# Fitting a nanobody to a STAS/SEC14 domain protein

How can a binder cover oily side chains without stranding the polar groups beside them? Burying hydrocarbon is favorable, but a carboxylate or backbone amide that loses its water needs a new partner. This site on a STAS/SEC14 domain-containing protein from an unclassified Winogradskyella poses both problems at once. All structures and outcomes here are computed predictions, and none comes from an assay.

Target sequence: MTDSLHLYFCDITIFKNYFIVVMKEGTDITVGHSDVLFDISKTYFGGKQFVYISNRINSYSVNPNVYKKINEIENLAGFAVVSYGFKTSGNVKIEQLYFDKPIEVFDNINDAKEWAKSVVKNLT

Starting nanobody: QVQLQESGGGLVQAGGSLRLSCAASGGILSLFRMAWFRQAPGKAREFAAGISRDGSYTDYEDSVKGRFTISRDNAKNTMYLQMNSLKPEDTAVYYCAAVWSSLSRRRPEESEYDYWGKGTQVTVSS

Predicted structure:
């Protein structure tokens, strides 16, 4: 673990080639929030390949334009979703519409972490 | 983990000046939009002044405009509040606060600030 950020809308844990985002309960995520996440990715990864892990412990909503903004990150190598319930599968379908990069769903964080490492390793 | 510590508070006569400092440790202050809040006895905490990551944009509550100047020195990981022409109604605990920068010039709500200092007392006597 390289760093940990506690923001008003999410908590982020940063590793060498991925970060894990936990959105806070009841948050409405907009493009302004995605601009913050983009700035964080640029700060910690620069131009190096990384994976975004969405750890969906809480219920929250996302404006679909957020996924377009995240997809604009050139060094984003993949997008992982950790789902703890049936209802999060609909959100993955929305993400798939906007991503031209690998997207995978997991039921635990450890499998998502291993996938993230594999995705980045295969690009080098 | 960012930790903020205020200093420079104290007792001052009305019409006088004080300079508050907010030093950061455990993080890089230049990644954050910063603000000073103040809380007078028996009152809610209120915004006083704010400053963008690079210092290019400042924002003041009307009651302090022209008297207070917010600034920052990112090389020293420190933010400042120069308070001139102090009035008894400026008596408060002053808190520095930080939020991960948004590109918006919108004044962030108090609940949006991620990190807070413990506060420094400013007392202005007549």
């Amino acid at each position: 673990m390289t760093d940990s950020l506690h923001l008003y809308f999410c908590d982020i844990t940063i590793f060498k080639n991925y970060f894990i985002v936990v959105m806070k309960e009841g948050t409405d995520i907009t493009v302004g929030h995605s601009d913050v996440l983009f700035d964080i990715s640029k700060t910690y990864f620069g131009g190096k390949q990384f994976v975004y892990i969405s750890n969906r412990i809480n219920s929250y909503s996302v404006n679909p334009n957020v996924y377009k903004k995240i997809n604009e990150i050139e060094n984003l190598a993949g997008f992982a979703v950790v789902s703890y319930g049936f209802k999060t599968s609909g959100n993955v379908k929305i993400e798939q519409l906007y991503f031209d990069k690998p997207i995978e769903v997991f039921d635990n964080i450890n499998d998502a972490k291993e996938w993230a490492k594999s995705v980045v390793k295969n690009l080098t | 983990q960012v930790q903020l510590q205020e200093s420079g508070g104290g007792l001052v006569q009305a019409g006088g000046s004080l300079r508050l400092s907010c030093a950061a440790s455990g993080g890089i202050l230049s990644l954050f939009r910063m603000a000073w809040f103040r809380q007078a006895p028996g009152k809610a905490r209120e915004f006083a002044a704010g400053i963008s990551r690079d210092g290019s944009y400042t924002d003041y509550e009307d009651s302090v405009k022209g008297r207070f100047t917010i600034s920052r020195d990112n090389a020293k990981n420190t933010m400042y509040l120069q308070m001139n022409s102090l009035k008894p109604e400026d008596t408060a605990v002053y808190y520095c606060a930080a939020v991960w920068s948004s590109l918006s010039r919108r004044r962030p709500e108090e609940s949006e600030y991620d990190y807070w200092g413990k506060g420094t007392q400013v007392t202005v006597s007549s």

Residues are numbered sequentially along each chain, without an antibody numbering scheme. Each variant is made from and compared with the baseline, the best design so far. The first baseline is the starting nanobody, which has no reliably modelled position on the target.

## Trp100Leu and Ser111Asn

Q: What follows from a smaller hydrophobe and a new amide in the binder's third binding loop, CDR3?

A: The pair is predicted to weaken binding. Neither design docks convincingly, so contacts cannot explain the loss or assign it to one replacement.

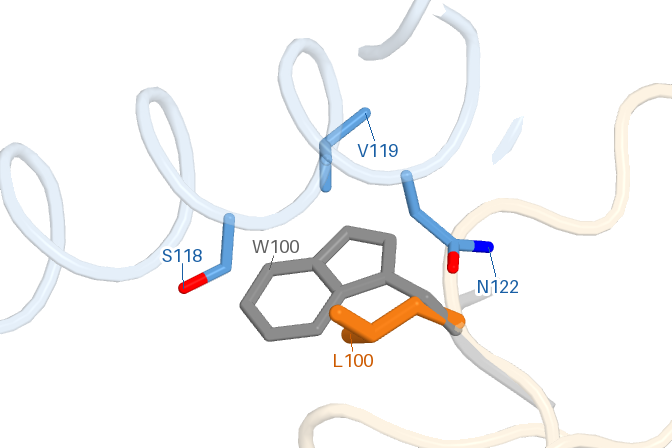
Trp100Leu with the old binder laid onto the new pose, showing the old side chain in gray, the new in orange, and target Ser118, Val119 and Asn122 in blue. Here and below, any dashes link polar atoms that lie close in one sampled model; the text goes by what most predictions agree on, which may be fewer bonds.

## Ser101Gln

Q: How does the starting design respond to a longer polar side chain at CDR3 position 101?

A: Ser101Gln is predicted to destabilize the complex. Placement is uncertain before and after, leaving no structural explanation, and the start remains the baseline.

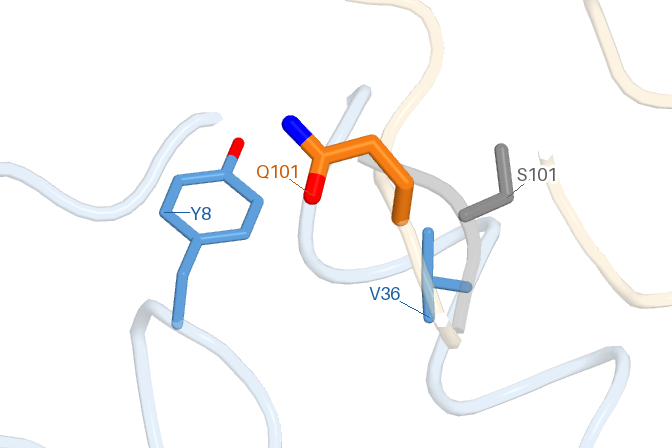
Ser101Gln with target Tyr8 and Val36, the old binder laid onto the new pose.

## Ser102Gly and Tyr113Trp

Q: What if CDR3 loses one side chain and enlarges an aromatic ring system?

A: Binding is predicted to strengthen greatly, and both replacements enter the baseline. The nanobody now takes a defined position, although Gly102 makes no lasting contact and Trp113 only grazes target Tyr8. Glycine's backbone freedom or tryptophan's bulk may help shape the loop, but this variant cannot separate them.

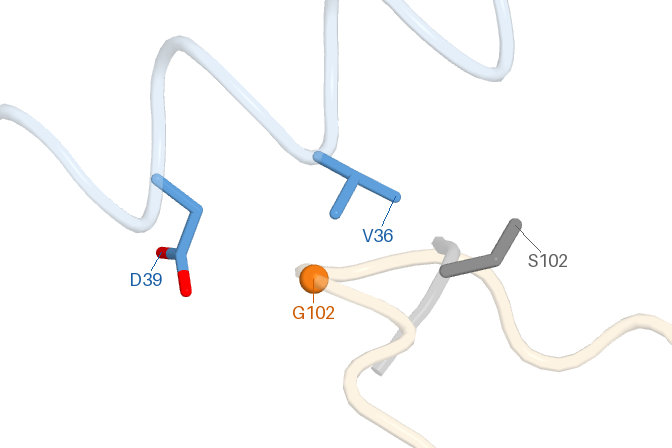
Ser102Gly with target Val36 and Asp39.

## Trp113Phe

Q: What does a single aromatic ring do at CDR3 position 113?

A: Trp113Phe is predicted to weaken binding sharply, so tryptophan stays. Both residues merely brush target Tyr8, which does not account for the difference. The larger indole may support the binder's own loop structure.

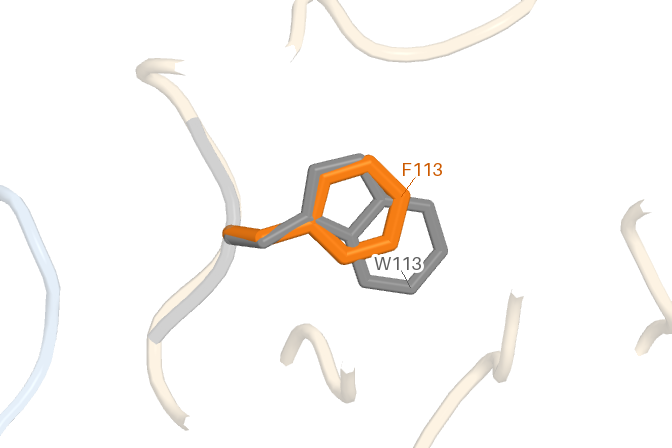
Trp113Phe, with no target residue near enough to be drawn.

## Ser101Gln beside Gly102

Q: How does glutamine fare at 101 with Gly102 and Trp113 in the binder?

A: Here it is predicted to stabilize the complex, and it is carried forward. Ser101 lightly touches target Val36, whereas Gln101 has no consistent partner, so no new contact explains the gain. The same replacement can evidently act differently once the surrounding loop changes.

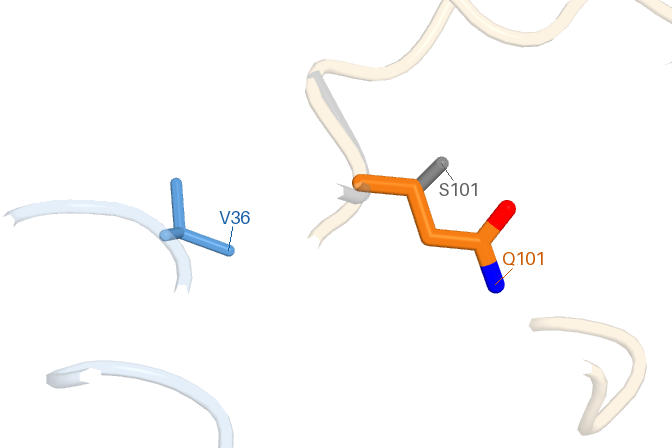
Ser101Gln with target Val36.

## Trp113Glu and Asp114Leu

Q: What happens when an aromatic and an acid in CDR3 become an acid and an aliphatic residue?

A: The complex is predicted to be strongly destabilized, and the baseline stands. Binder Asp114 rests against target Leu7 and hydrogen-bonds to the backbone of Tyr8, while the variant has no dependable placement. Leucine's side chain cannot hydrogen-bond, and the indole at 113 is also gone, so either loss could be responsible.

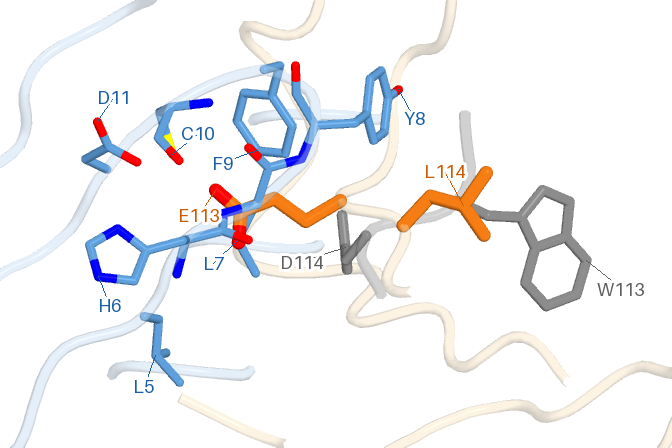
Trp113Glu and Asp114Leu laid onto the earlier design's pose, with target Leu5 through Asp11.

## Tyr115Lys

Q: What is the effect of a flexible cation at the end of CDR3?

A: Predicted binding weakens greatly, and tyrosine is retained. Binder Tyr115 lies against target His6 and hydrogen-bonds to its backbone, but with lysine no clear docking emerges. One possibility is that a charge is costly to bury against this target strand.

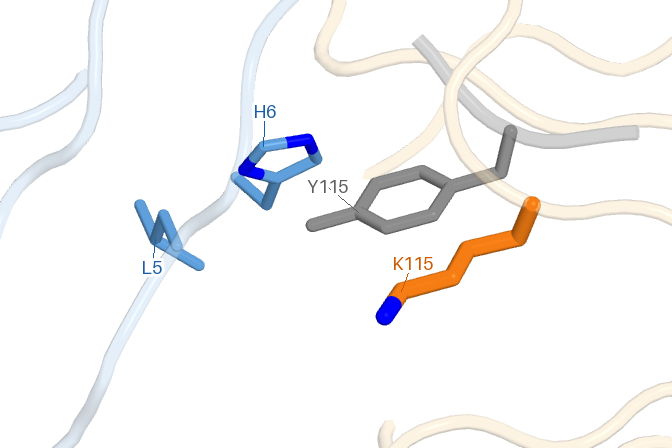
Tyr115Lys with target Leu5 and His6.

## Gly102Asp and Tyr115Phe

Q: What if CDR3 gains a carboxylate at 102 and loses a hydroxyl at 115?

A: A large destabilization is predicted, so neither is kept. The baseline's Gly102 skims target Val36 and its Tyr115 engages His6, whereas the variant cannot be placed reliably. Aspartate might restrict the loop or repel nearby target Asp39, though phenylalanine may also contribute.

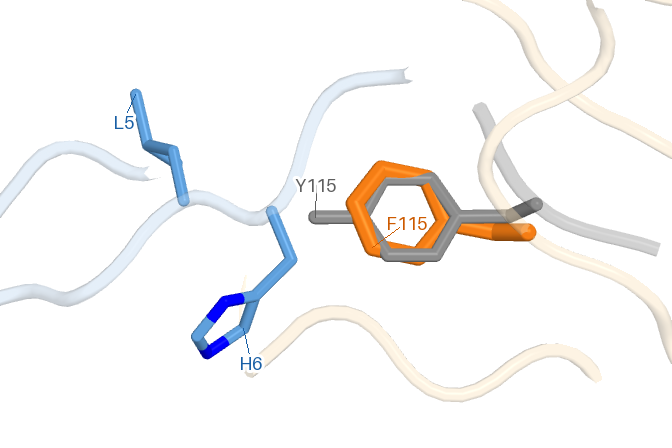
Tyr115Phe with target Leu5 and His6.

## Ser111Val and Asp114Glu

Q: How do a branched hydrophobe and a longer acid affect CDR3?

A: Together they are predicted to weaken binding severely, and both are dropped. Binder Ser111 only brushes target Tyr8, while Asp114 bonds to that residue's backbone; after the replacements, docking is uncertain. Glutamate preserves the charge but may overreach that bond, although valine's effect is not isolated.

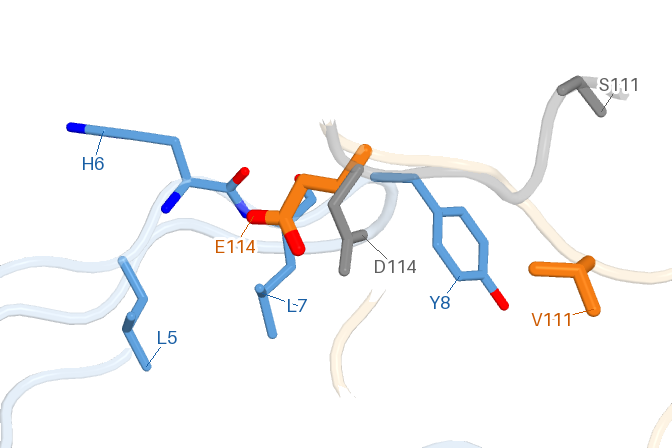
Ser111Val and Asp114Glu laid onto the earlier design's pose, with target Leu5 through Tyr8.

## Leu31Pro and Arg53Lys

Q: What comes of proline in CDR1 and a different cation in CDR2?

A: The pair is predicted to strengthen binding and joins the baseline. Pro31 gives up leucine's contact with target Thr43, and Lys53 keeps arginine's salt bridge to target Asp39. Elsewhere, binder Val99 now settles against target Tyr8. This suggests a small repositioning, which cannot be credited to either replacement alone.

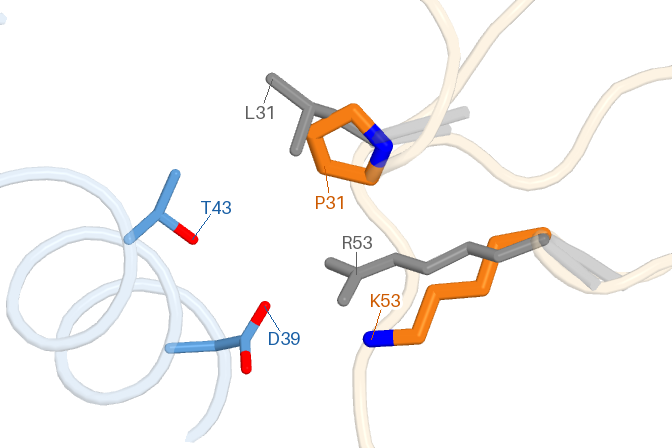
Leu31Pro and Arg53Lys with target Asp39 and Thr43.

## Trp100Tyr

Q: How does a phenol compare with an indole at CDR3 position 100?

A: Trp100Tyr is predicted to destabilize the complex greatly, so tryptophan remains. Binder Trp100 nestles against target Leu5, Val36, Ile40 and Thr43 and hydrogen-bonds to Asp39; the variant has no trustworthy placement. Tyrosine is also an aromatic hydrogen-bond donor, but probably cannot cover this largely oily patch and meet the acid with the same geometry.

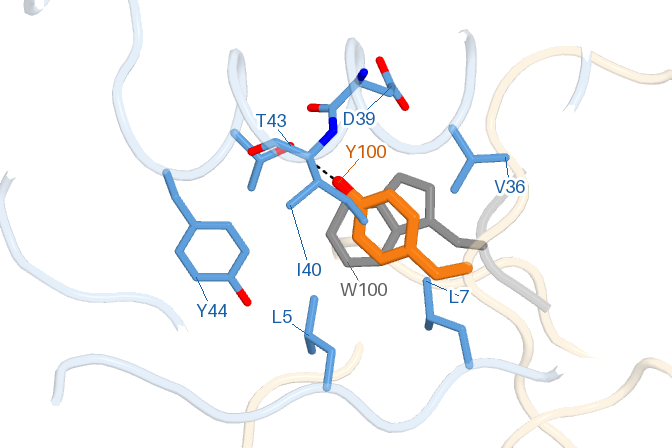
Trp100Tyr with target Leu5, Leu7, Val36, Asp39, Ile40, Thr43 and Tyr44.

## Gln101Tyr and Leu103Asn

Q: What if CDR3 becomes aromatic at 101 and polar at 103?

A: Much weaker binding is predicted, leaving the baseline unchanged. Position 101 trades a faint touch on target Asp39 for one on Val36. Asn103 loses leucine's packing against target Asp35, and binder Val99 loses target Tyr8. Reduced packing is a plausible cause, with each replacement's share unknown.

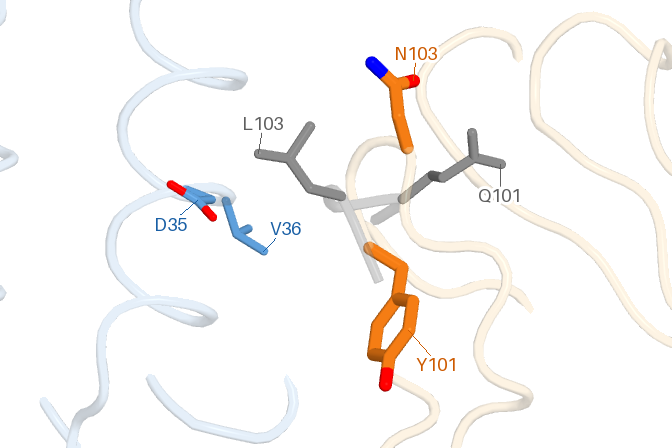
Gln101Tyr and Leu103Asn with target Asp35 and Val36.

## Tyr115Met

Q: What does a flexible, uncharged side chain do at the end of CDR3?

A: Predicted binding is essentially unchanged, and the baseline keeps tyrosine. Met115 retains neither the packing nor the hydrogen bond with target His6, so these appear dispensable. The penalty for lysine therefore more likely reflects its charge than the missing ring.

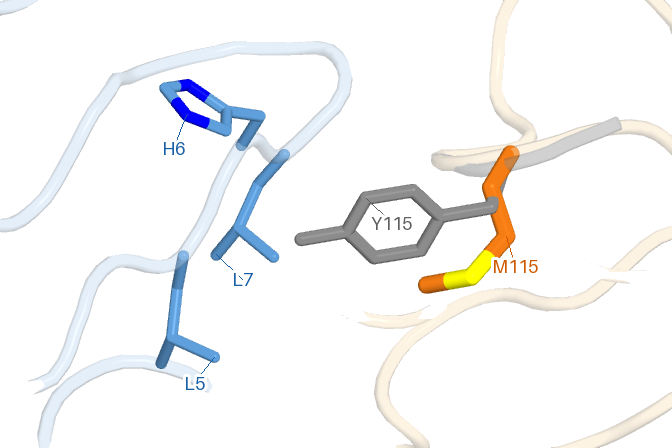
Tyr115Met with target Leu5, His6 and Leu7.

## Trp100Phe and Arg105Gly

Q: What results when CDR3 takes a plain phenyl ring and sheds an arginine?

A: The replacements are predicted to destabilize the complex markedly and are not kept. Binder Arg105 has no persistent target contact, and the variant has no settled position. Phenylalanine offers less surface than Trp100 and no donor for target Asp39, a likely cost, but glycine could also loosen the loop.

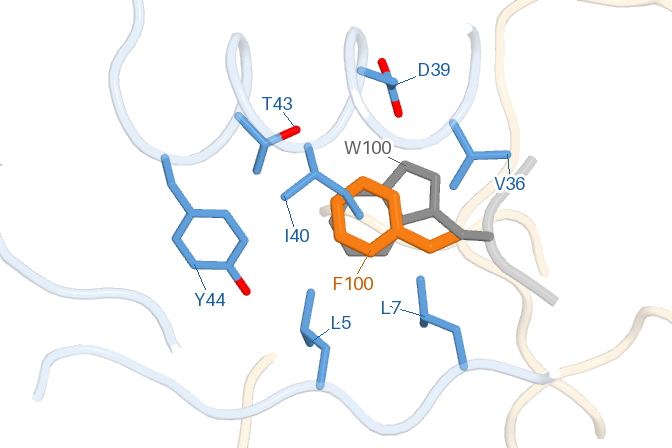
Trp100Phe with target Leu5, Leu7, Val36, Asp39, Ile40, Thr43 and Tyr44.

## Gly102Tyr

Q: What happens when a large aromatic replaces the glycine in CDR3?

A: Gly102Tyr is predicted to weaken binding, so glycine stays. Tyr102 gains packing against target Asp35, Phe38 and Asp39, but binder Leu103 loses its contact with Asp35. The new contacts may come at the price of displacing a neighbor or straining the loop.

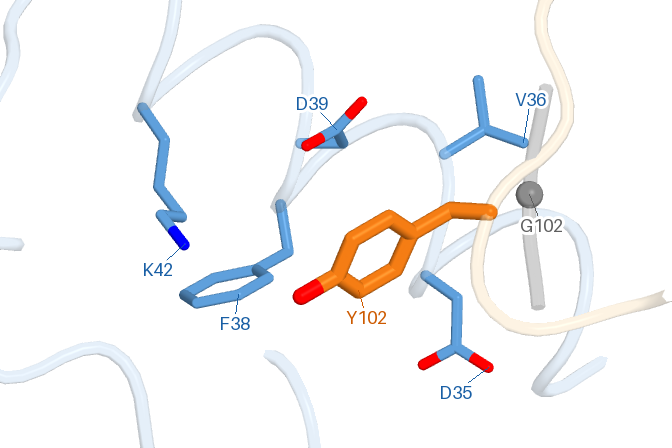
Gly102Tyr with target Asp35, Val36, Phe38, Asp39 and Lys42.

## What this target wants from a binder

The best design carries Leu31Pro, Arg53Lys, Ser101Gln, Ser102Gly and Tyr113Trp. It has a confidently modelled interface and is predicted to bind far more strongly than the start.

Final sequence: QVQLQESGGGLVQAGGSLRLSCAASGGILSPFRMAWFRQAPGKAREFAAGISKDGSYTDYEDSVKGRFTISRDNAKNTMYLQMNSLKPEDTAVYYCAAVWQGLSRRRPEESEWDYWGKGTQVTVSS

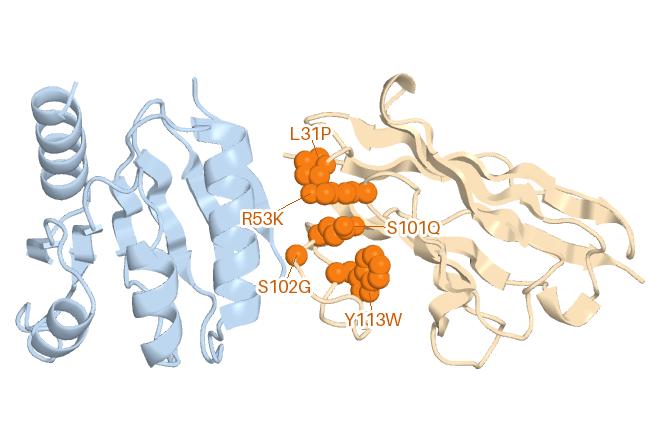
The whole final complex, with the target pale blue, the binder pale orange, and side chains that differ from the start as orange spheres.

On the target's helical side, the predictions favor binder Trp100, which covers the hydrophobic patch while hydrogen-bonding to target Asp39. A cation at binder position 53 pairs with the same acid, and binder Leu103 supplies nonpolar packing against target Asp35.

Along the target's strand and adjoining loop, they favor a short acid, binder Asp114, against target Leu7 and the Tyr8 backbone. Binder Val99 and Glu112 also meet Tyr8, while framework Gln1 and Tyr115 of CDR3 engage target His6. Position 115 accepts methionine about as well as tyrosine.

The predictions also favor binder Gln101, Gly102 and Trp113, which scarcely touch the target and may shape the loop. They argue against smaller rings at 100 or 113, lysine at 115 and bulk at 102, even when that bulk adds contacts.